Client: The surface my binder covers is mostly a set of neighboring strands on a DUF306 domain-containing protein from Acinetobacter. The binder is a 68-residue minibinder.

The target sequence is: MKKNFLLGCALSSGIIFSACSSTPPEVKVVQANNLAHLQGKVWIVSQIGSQPITYAQNAQTANIEFSPTEARFSGSDSCNRIMGSYQADNLNNISLGQVASTQMACLSNNGQIEQAYQQALQHVAKYTVNHQQLVLLDAEGNALVTFISPIQPR

The starting design is: QPPGFRLRINSDKGTPEQVVDLAFAAARHFGLPSRRHFLRELRRVIRENYRNDPEARRRAFERMRRRQ

Structure prediction before any mutation:
């Protein structure tokens, strides 16, 4: 009955320090460079929806390049040259504006690639990217177009 | 640059002003043969894309005039 001393001091320091060991979040992998992977390189279409794309020998590819400076993309739909506007963030959001194209006759088998690619570009809302692959997705996360870009040394 | 240039712009998205701005950017990028040919193609695109929308057509022509 003589131990009326300061119980409050001991309790406040020990337990709160354990709760304050809310360990610093694990160092998150910085994903702030998705734009750096997306921009400034040529992406070649390898798949549209679930259909792999095979190019005839010497055929022009369907492809895209995103300018880092002008909010423009350019490339080919395998038949005609294309250009458009775009906006993208460092996460996974992208939108494409209107697409301007040349209008030359497709002399060979590429009219189906042209149509499918241009149609897919109209629905793009999201993207995923790394050094070798770009995927453009719709708002529901379905893959619309898959691209490859072989990394060039230098 | 590309011979026999014909211009197509899908206008289902965006504004008439954005269509015109894209057309001028595309002309620079594709390397058109002449300014006169480009302007003829752009007038055709505006008339076709906005056949049934007089206000959008007016906005596009006004933007085109300012960009000239």
């Amino acid at each position: 009955m003589k131990k009326n001393f300061l119980l409050g001091c001991a309790l406040s320091s020990g337990i709160i320090f354990s709760a304050c060991s809310s360990t610093p979040p694990e160092v998150k992998v910085v994903q702030a460079n998705n734009l750096a992977h997306l921009q400034g390189k040529v992406w070649i279409v390898s798949q549209i929806g679930s259909q792999p794309i095979t190019y005839a020998q010497n055929a022009q590819t369907a492809n895209i390049e995103f300018s880092p400076t002008e909010a423009r993309f350019s490339g080919s739909d395998s038949c005609n040259r294309i250009m458009g506007s775009y906006q993208a963030d460092n996460l996974n959001n992208i939108s494409l504006g209107q697409v301007a194209s040349t209008q030359m006759a497709c002399l060979s088998n590429n009219g189906q690639i042209e149509q499918a690619y241009q149609q897919a570009l109209q629905h793009v809302a999201k993207y995923t990217v790394n050094h070798q692959q770009l995927v453009l997705l719709d708002a529901e996360g379905n893959a619309l177009v898959t691209f490859i870009s072989p990394i060039q040394p230098r | 640059q590309p011979p026999g240039f014909r211009l197509r712009i899908n206008s289902d998205k965006g504004t008439p002003e954005q269509v015109v701005d894209l057309a001028f950017a595309a002309a620079r990028h594709f390397g058109l043969p002449s300014r006169r040919h480009f302007l003829r193609e752009l007038r055709r695109v505006i008339r076709e894309n906005y056949r049934n929308d007089p206000e959008a057509r007016r906005r596009a022509f006004e933007r085109m005039r300012r960009r000239q």

How do the two fit together?

Consultant: Every structure and binding change I describe is a computational prediction rather than a measurement. The binder's first strand and the loop before it form backbone hydrogen bonds with target Val99, Ser101 and Gln103. Its first helix lays Leu22, His29 and Phe30 across the patch around target Met83. This design is our initial baseline, the running best against which each variant is judged.

Client: Binder Arg6, in that loop, rests against target Gln103 and pairs with its backbone. What does R6M do?

Consultant: The mutation is predicted to be neutral, so the baseline stays. Methionine keeps both interactions, which suggests that arginine's charge adds little here.

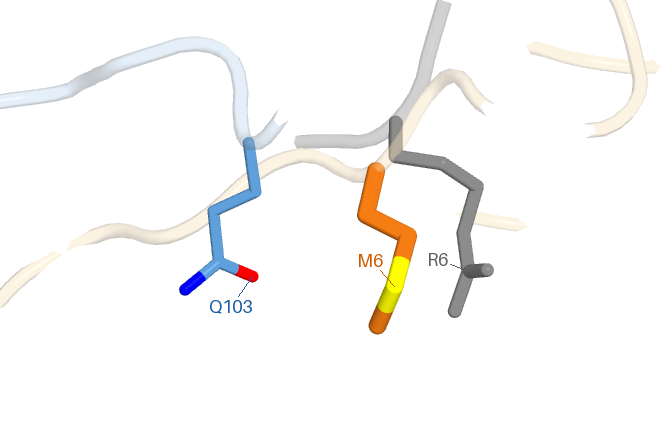
R6M beside target Gln103, with the old side chain in gray, the new one in orange and target residues in blue. The close-ups each come from a single predicted structure, whose polar contacts are dashed; the text goes by what most predictions agree on, which may be fewer bonds.

Client: Leu7, on the binder's strand, only grazes target Ala100, Ser101 and Gln103. How does L7S fare?

Consultant: The modelled interface deteriorates sharply, and no reliable binding arrangement emerges. Such light contacts don't explain so large a loss. Leucine may support the binder's own fold in a way that small, polar serine cannot.

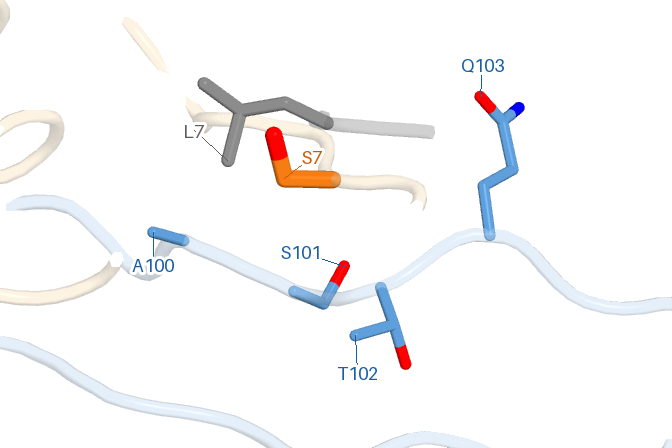
L7S overlaid on the baseline's pose, with target Ala100, Ser101, Thr102 and Gln103.

Client: What about Q18T with F30W, both in the binder's helix? Gln18 hardly reaches target Gln98. Phe30 lies against target Arg81, Ile82, Met83, Ser101 and Thr102, with a backbone hydrogen bond to Arg81.

Consultant: The pair is computed to be favorable, and this variant becomes the baseline. Thr18 hydrogen-bonds to Gln98, while Trp30 trades Met83 for target Ala100 and keeps the other contacts. The new bond or the broader ring could be responsible, but their effects can't be separated.

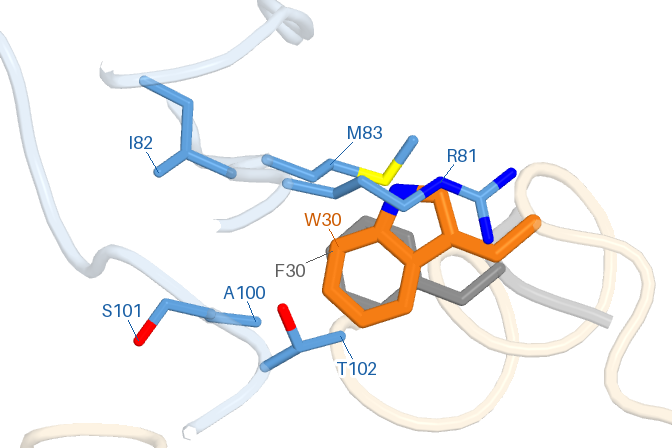
F30W among target Arg81, Ile82, Met83, Ala100, Ser101 and Thr102.

Client: With binder Trp30 now spanning target Arg81, Ile82 and Ala100 through Thr102, what happens with W30E?

Consultant: That is predicted to be strongly deleterious, leaving the binder without a dependable placement. Glutamate probably fails to cover the patch, and burying its charge would be costly. Trp30 stays.

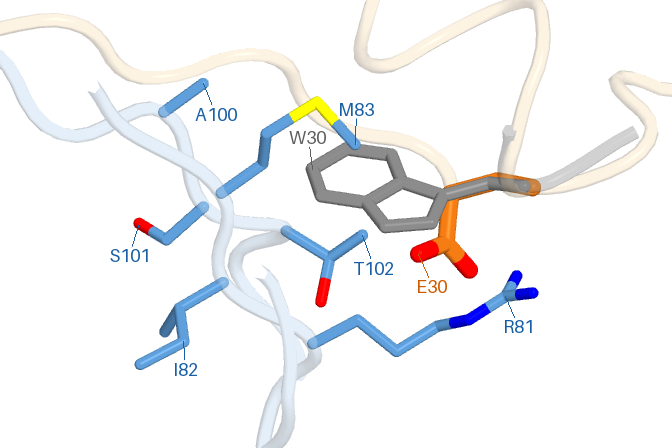
W30E overlaid on the baseline's pose, with target Arg81 to Met83 and Ala100 to Thr102.

Client: Suppose the binder takes L7P and L22D together. Leu7 skims target Ser101 and Gln103, while Leu22 nestles among target Met83, Gly84, Gln98, Val99 and Ala100.

Consultant: This variant is computed to be highly unfavorable, and its position on the target is uncertain. Proline can disrupt a strand, and aspartate puts a charge against a largely nonpolar patch. Either could be enough, and both leucines remain.

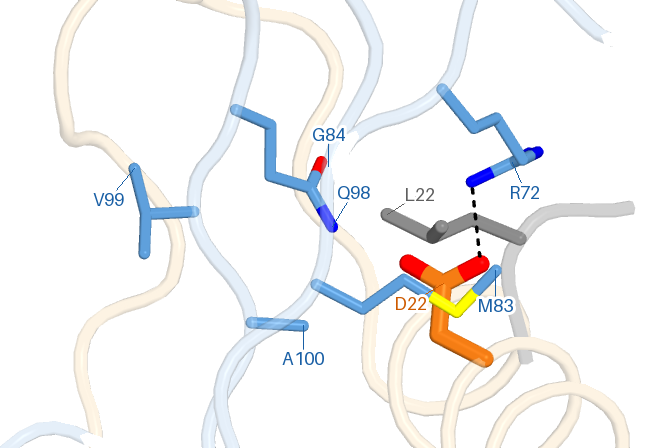
L22D with target Arg72, Met83, Gly84, Gln98, Val99 and Ala100.

Client: Asn10, on the binder's strand, makes a backbone hydrogen bond to target Gln98. What comes of N10G?

Consultant: The modelled interface fares about the same, so Asn10 is retained. Glycine keeps that bond and pairs with the backbone of target Val99, while binder Phe5 loses its packing on target Thr102. Position 10 seems to work mainly through its backbone.

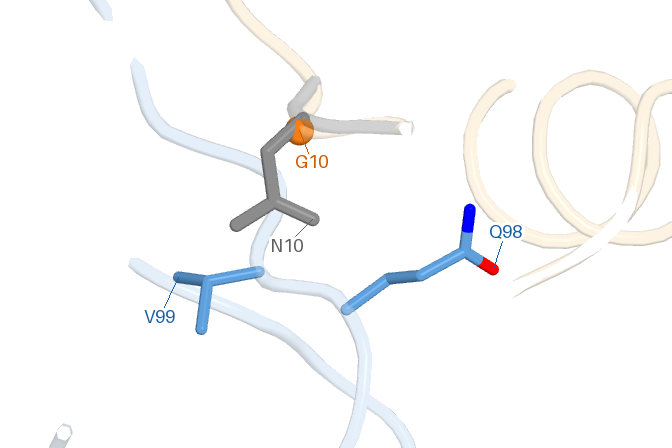
N10G next to target Gln98 and Val99.

Client: And V19L? In the current baseline, Val19 on the binder's helix only brushes target Gln98.

Consultant: The modelled interface improves, and Leu19 is carried forward. Binder Leu19, Lys13 and Thr15 all gain backbone hydrogen bonds to Gln98, while Asn10 loses its own. Since the new bonds use the binder's backbone, leucine may act indirectly, settling the helix and the preceding loop around that glutamine.

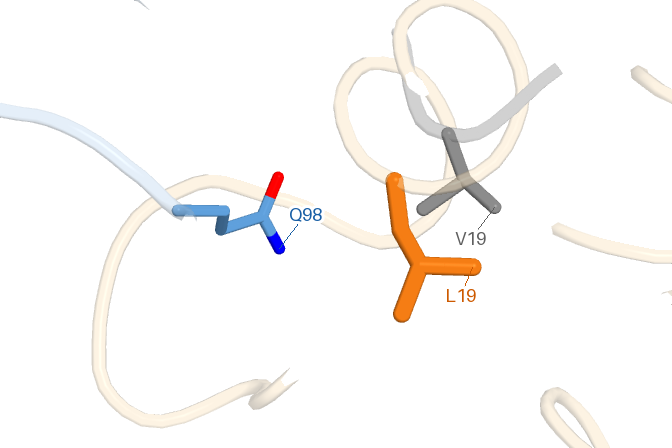
V19L beside target Gln98.

Client: Binder Arg6 still pairs with the backbone of target Gln103. How does R6Q compare?

Consultant: It is predicted to be neutral and isn't adopted. The backbone bond persists with glutamine, as it does with methionine, so the identity of this side chain appears to matter little.

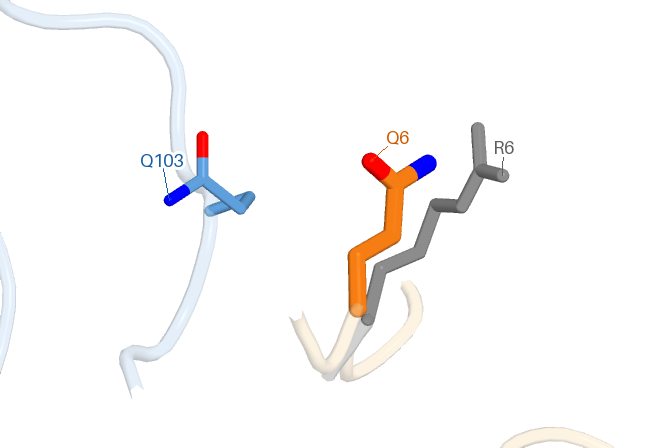
R6Q beside target Gln103.

Client: Ala26, in the binder's helix, makes only faint contact with target Met83 and Ala100. What is the effect of A26G?

Consultant: The mutation is computed to be unfavorable, so alanine stays. Glycine no longer reaches Ala100, and binder Lys13 and Thr15 lose their bonds to target Gln98, although Trp30 picks up Met83. Alanine's methyl group probably fills a small space, and glycine also tends to loosen a helix.

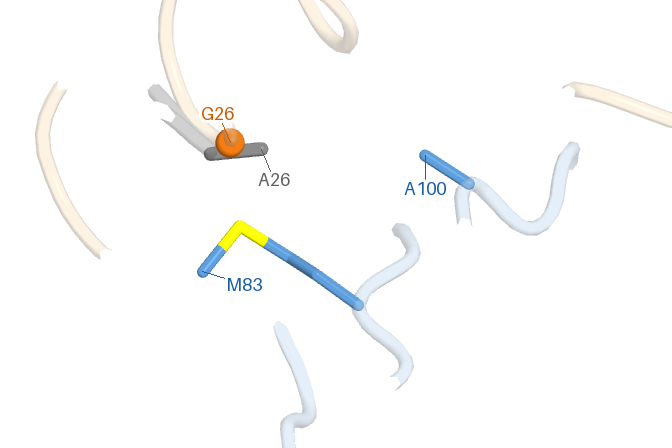
A26G with target Met83 and Ala100.

Client: Consider I9W with L19Q. Binder Ile9 sits against target Ala100, and Leu19 has its backbone bond to target Gln98.

Consultant: Together they are predicted to be deleterious, and neither is kept. Trp9 only grazes target Val99 and Ala100, while Gln19 leans on Gln98 without the bond. Tryptophan may be too bulky for this spot, or glutamine may undo the positioning that leucine provides.

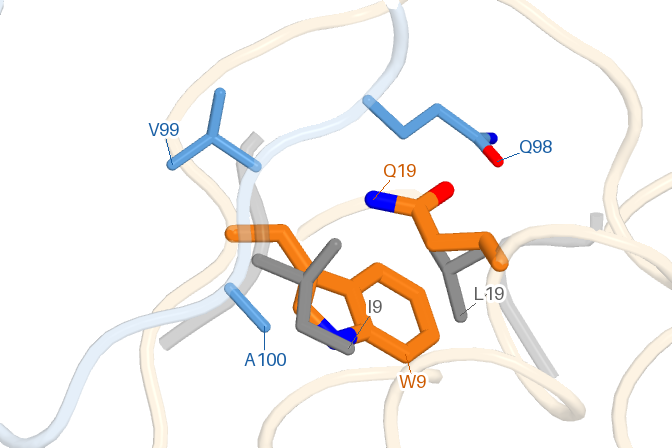
I9W and L19Q with target Gln98, Val99 and Ala100.

Client: What about L7E, where the binder's leucine lightly meets target Ser101 and Gln103?

Consultant: The modelled interface deteriorates severely, with no trustworthy bound arrangement. Serine and glutamate each cause a large loss on their own, which supports the idea that a hydrophobic side chain here holds the binder's strand in place. Leu7 remains.

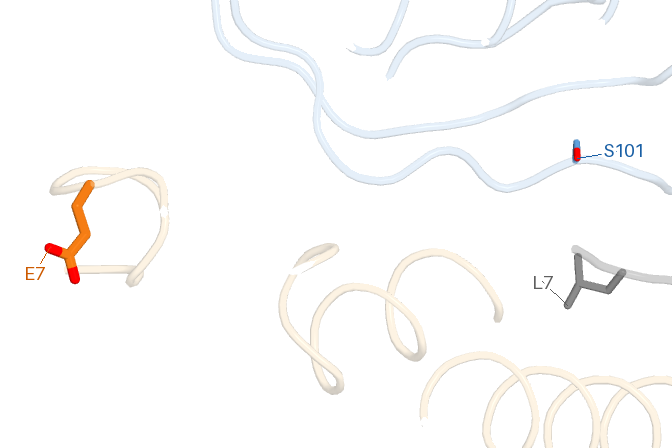
L7E overlaid on the baseline's pose, with target Ser101.

Client: How does W30H turn out? Binder Trp30 covers target Arg81, Ile82, Ala100, Ser101 and Thr102.

Consultant: Histidine is computed to be very unfavorable, so the baseline holds. It contacts Arg81 and Ile82, makes a backbone bond to Arg81 and hydrogen-bonds to Thr102. However, the packing on Ala100 through Thr102 disappears, and binder Asn10 loses its pairing with target Val99. A smaller, more polar ring apparently can't replace broad coverage, even with added hydrogen bonds.

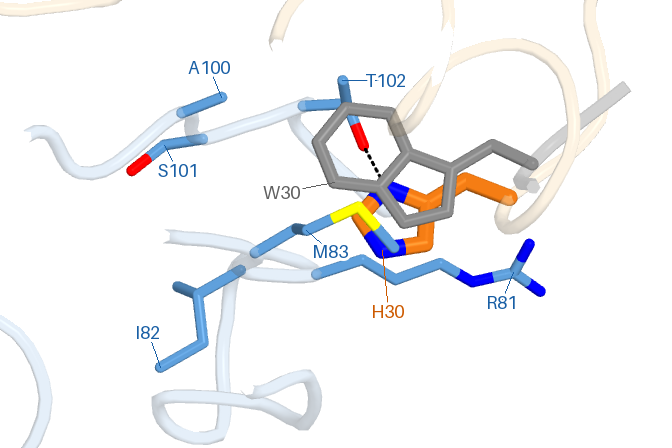
W30H among target Arg81 to Met83 and Ala100 to Thr102.

Client: T18Q with W30F restores the binder's original residues at both positions. Thr18 currently bonds to target Gln98, and Trp30 covers the same patch as before. What follows?

Consultant: The reversal is predicted to be deleterious, so Thr18 and Trp30 stay. Phe30 keeps tryptophan's packing partners and adds target Met83, but Gln18 scarcely reaches Gln98, and binder Thr15 loses its bond there. Weaker engagement of Gln98 is a plausible cause, though the two mutations are again inseparable.

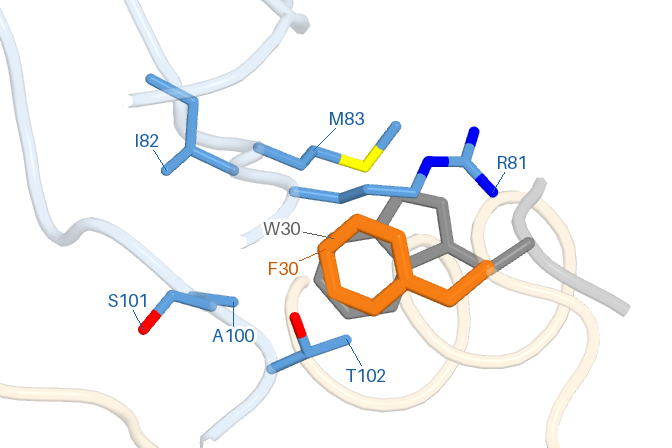
W30F among target Arg81 to Met83 and Ala100 to Thr102.

Client: Ser11, in the loop after the binder's strand, has only marginal contact with target Gln98. What does S11P do?

Consultant: It is predicted to be beneficial and joins the baseline. Pro11 makes a backbone hydrogen bond to Gln98, while binder Lys13 gives up its bonds to target Leu96 and Gln98. Proline restricts backbone motion, so it may hold the loop in a shape that suits the target.

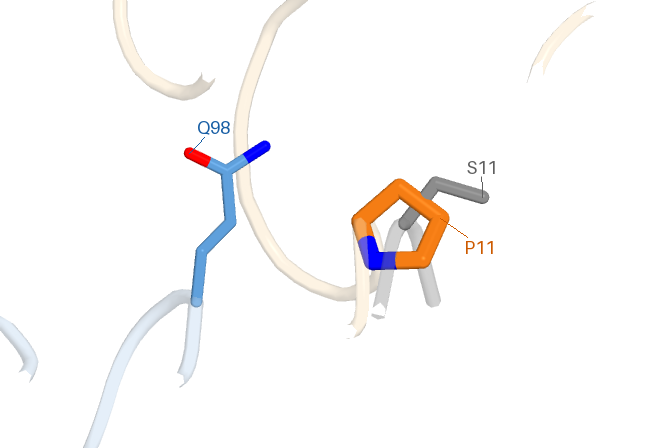
S11P beside target Gln98.

Client: Take N10F with L22T. Binder Asn10 pairs with the backbone of target Val99, and Leu22 sits on target Met83, Gly84 and Gln98 through Ala100.

Consultant: Here the modelled interface deteriorates greatly, and the variant is set aside. Phe10 keeps the pairing and reaches target Gln118, but Thr22 makes only glancing contacts, and binder Pro11 and Thr15 lose their bonds to Gln98. Losing leucine's nonpolar bulk is a likely cause, although Phe10 may contribute.

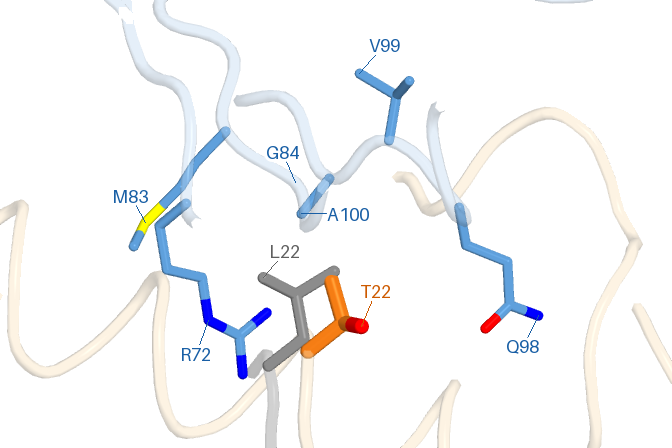
L22T with target Arg72, Met83, Gly84, Gln98, Val99 and Ala100.

Client: And R8S with I9Y, on the binder's strand? Arg8 pairs with the backbone of target Ser101, and Ile9 rests on target Ala100.

Consultant: The combination is computed to be strongly unfavorable and isn't kept. Ser8 now pairs with target Val99, and Tyr9 lies against target Gln98, suggesting that the strand has slipped along its partner. Binder Pro11 also loses its bond to Gln98, and Lys13 its bond to target Gln122. Neither mutation can be singled out.

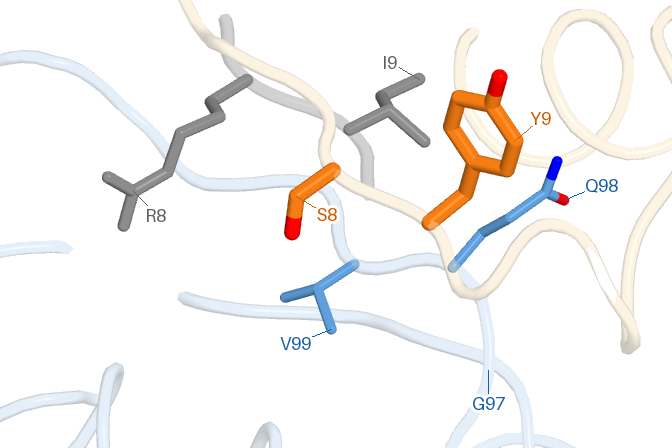
R8S and I9Y with target Gly97, Gln98 and Val99, the earlier binder overlaid on the new pose.

Client: Which design comes out best overall?

Consultant: The one carrying S11P, Q18T, V19L and F30W. Its modelled interface improves greatly over the start and is predicted with confidence.

Its sequence is: QPPGFRLRINPDKGTPETLVDLAFAAARHWGLPSRRHFLRELRRVIRENYRNDPEARRRAFERMRRRQ

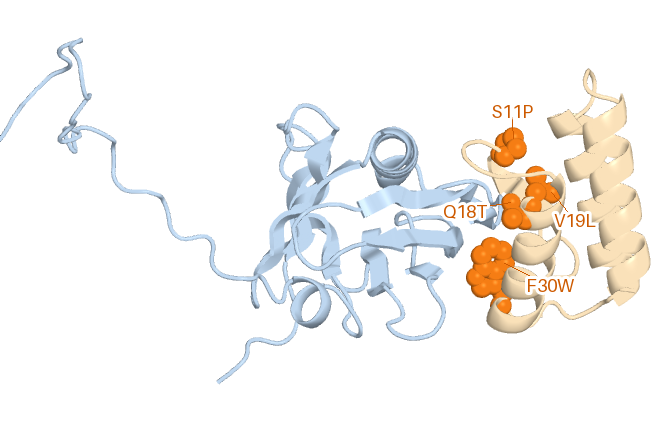
The whole final complex, with the target in pale blue, the binder in pale orange and side chains that differ from the start as orange spheres.

Client: So what does this target want from a binder?

Consultant: The predictions favor a binder whose backbone at positions 6, 8 and 10 pairs with target Gln103, Ser101 and Val99. The side chains at 6 and 10 show some freedom, whereas hydrophobic Leu7 matters despite its slight contact, and Ile9 appears well suited to target Ala100.

On the helix, they favor nonpolar coverage: leucine at 22 over target Met83 and Gly84, alanine at 26, and a large aromatic ring at 30 bridging target Arg81 and Thr102. They also favor hydrogen bonds around target Gln98, supplied by binder Thr18 and the backbones of Pro11, Thr15 and Leu19.

They argue against polar or charged residues at 7 and 30, and against glycine at 26. Short polar residues at 22 and bulky aromatics at 9 also look risky, though that evidence comes only from paired mutations.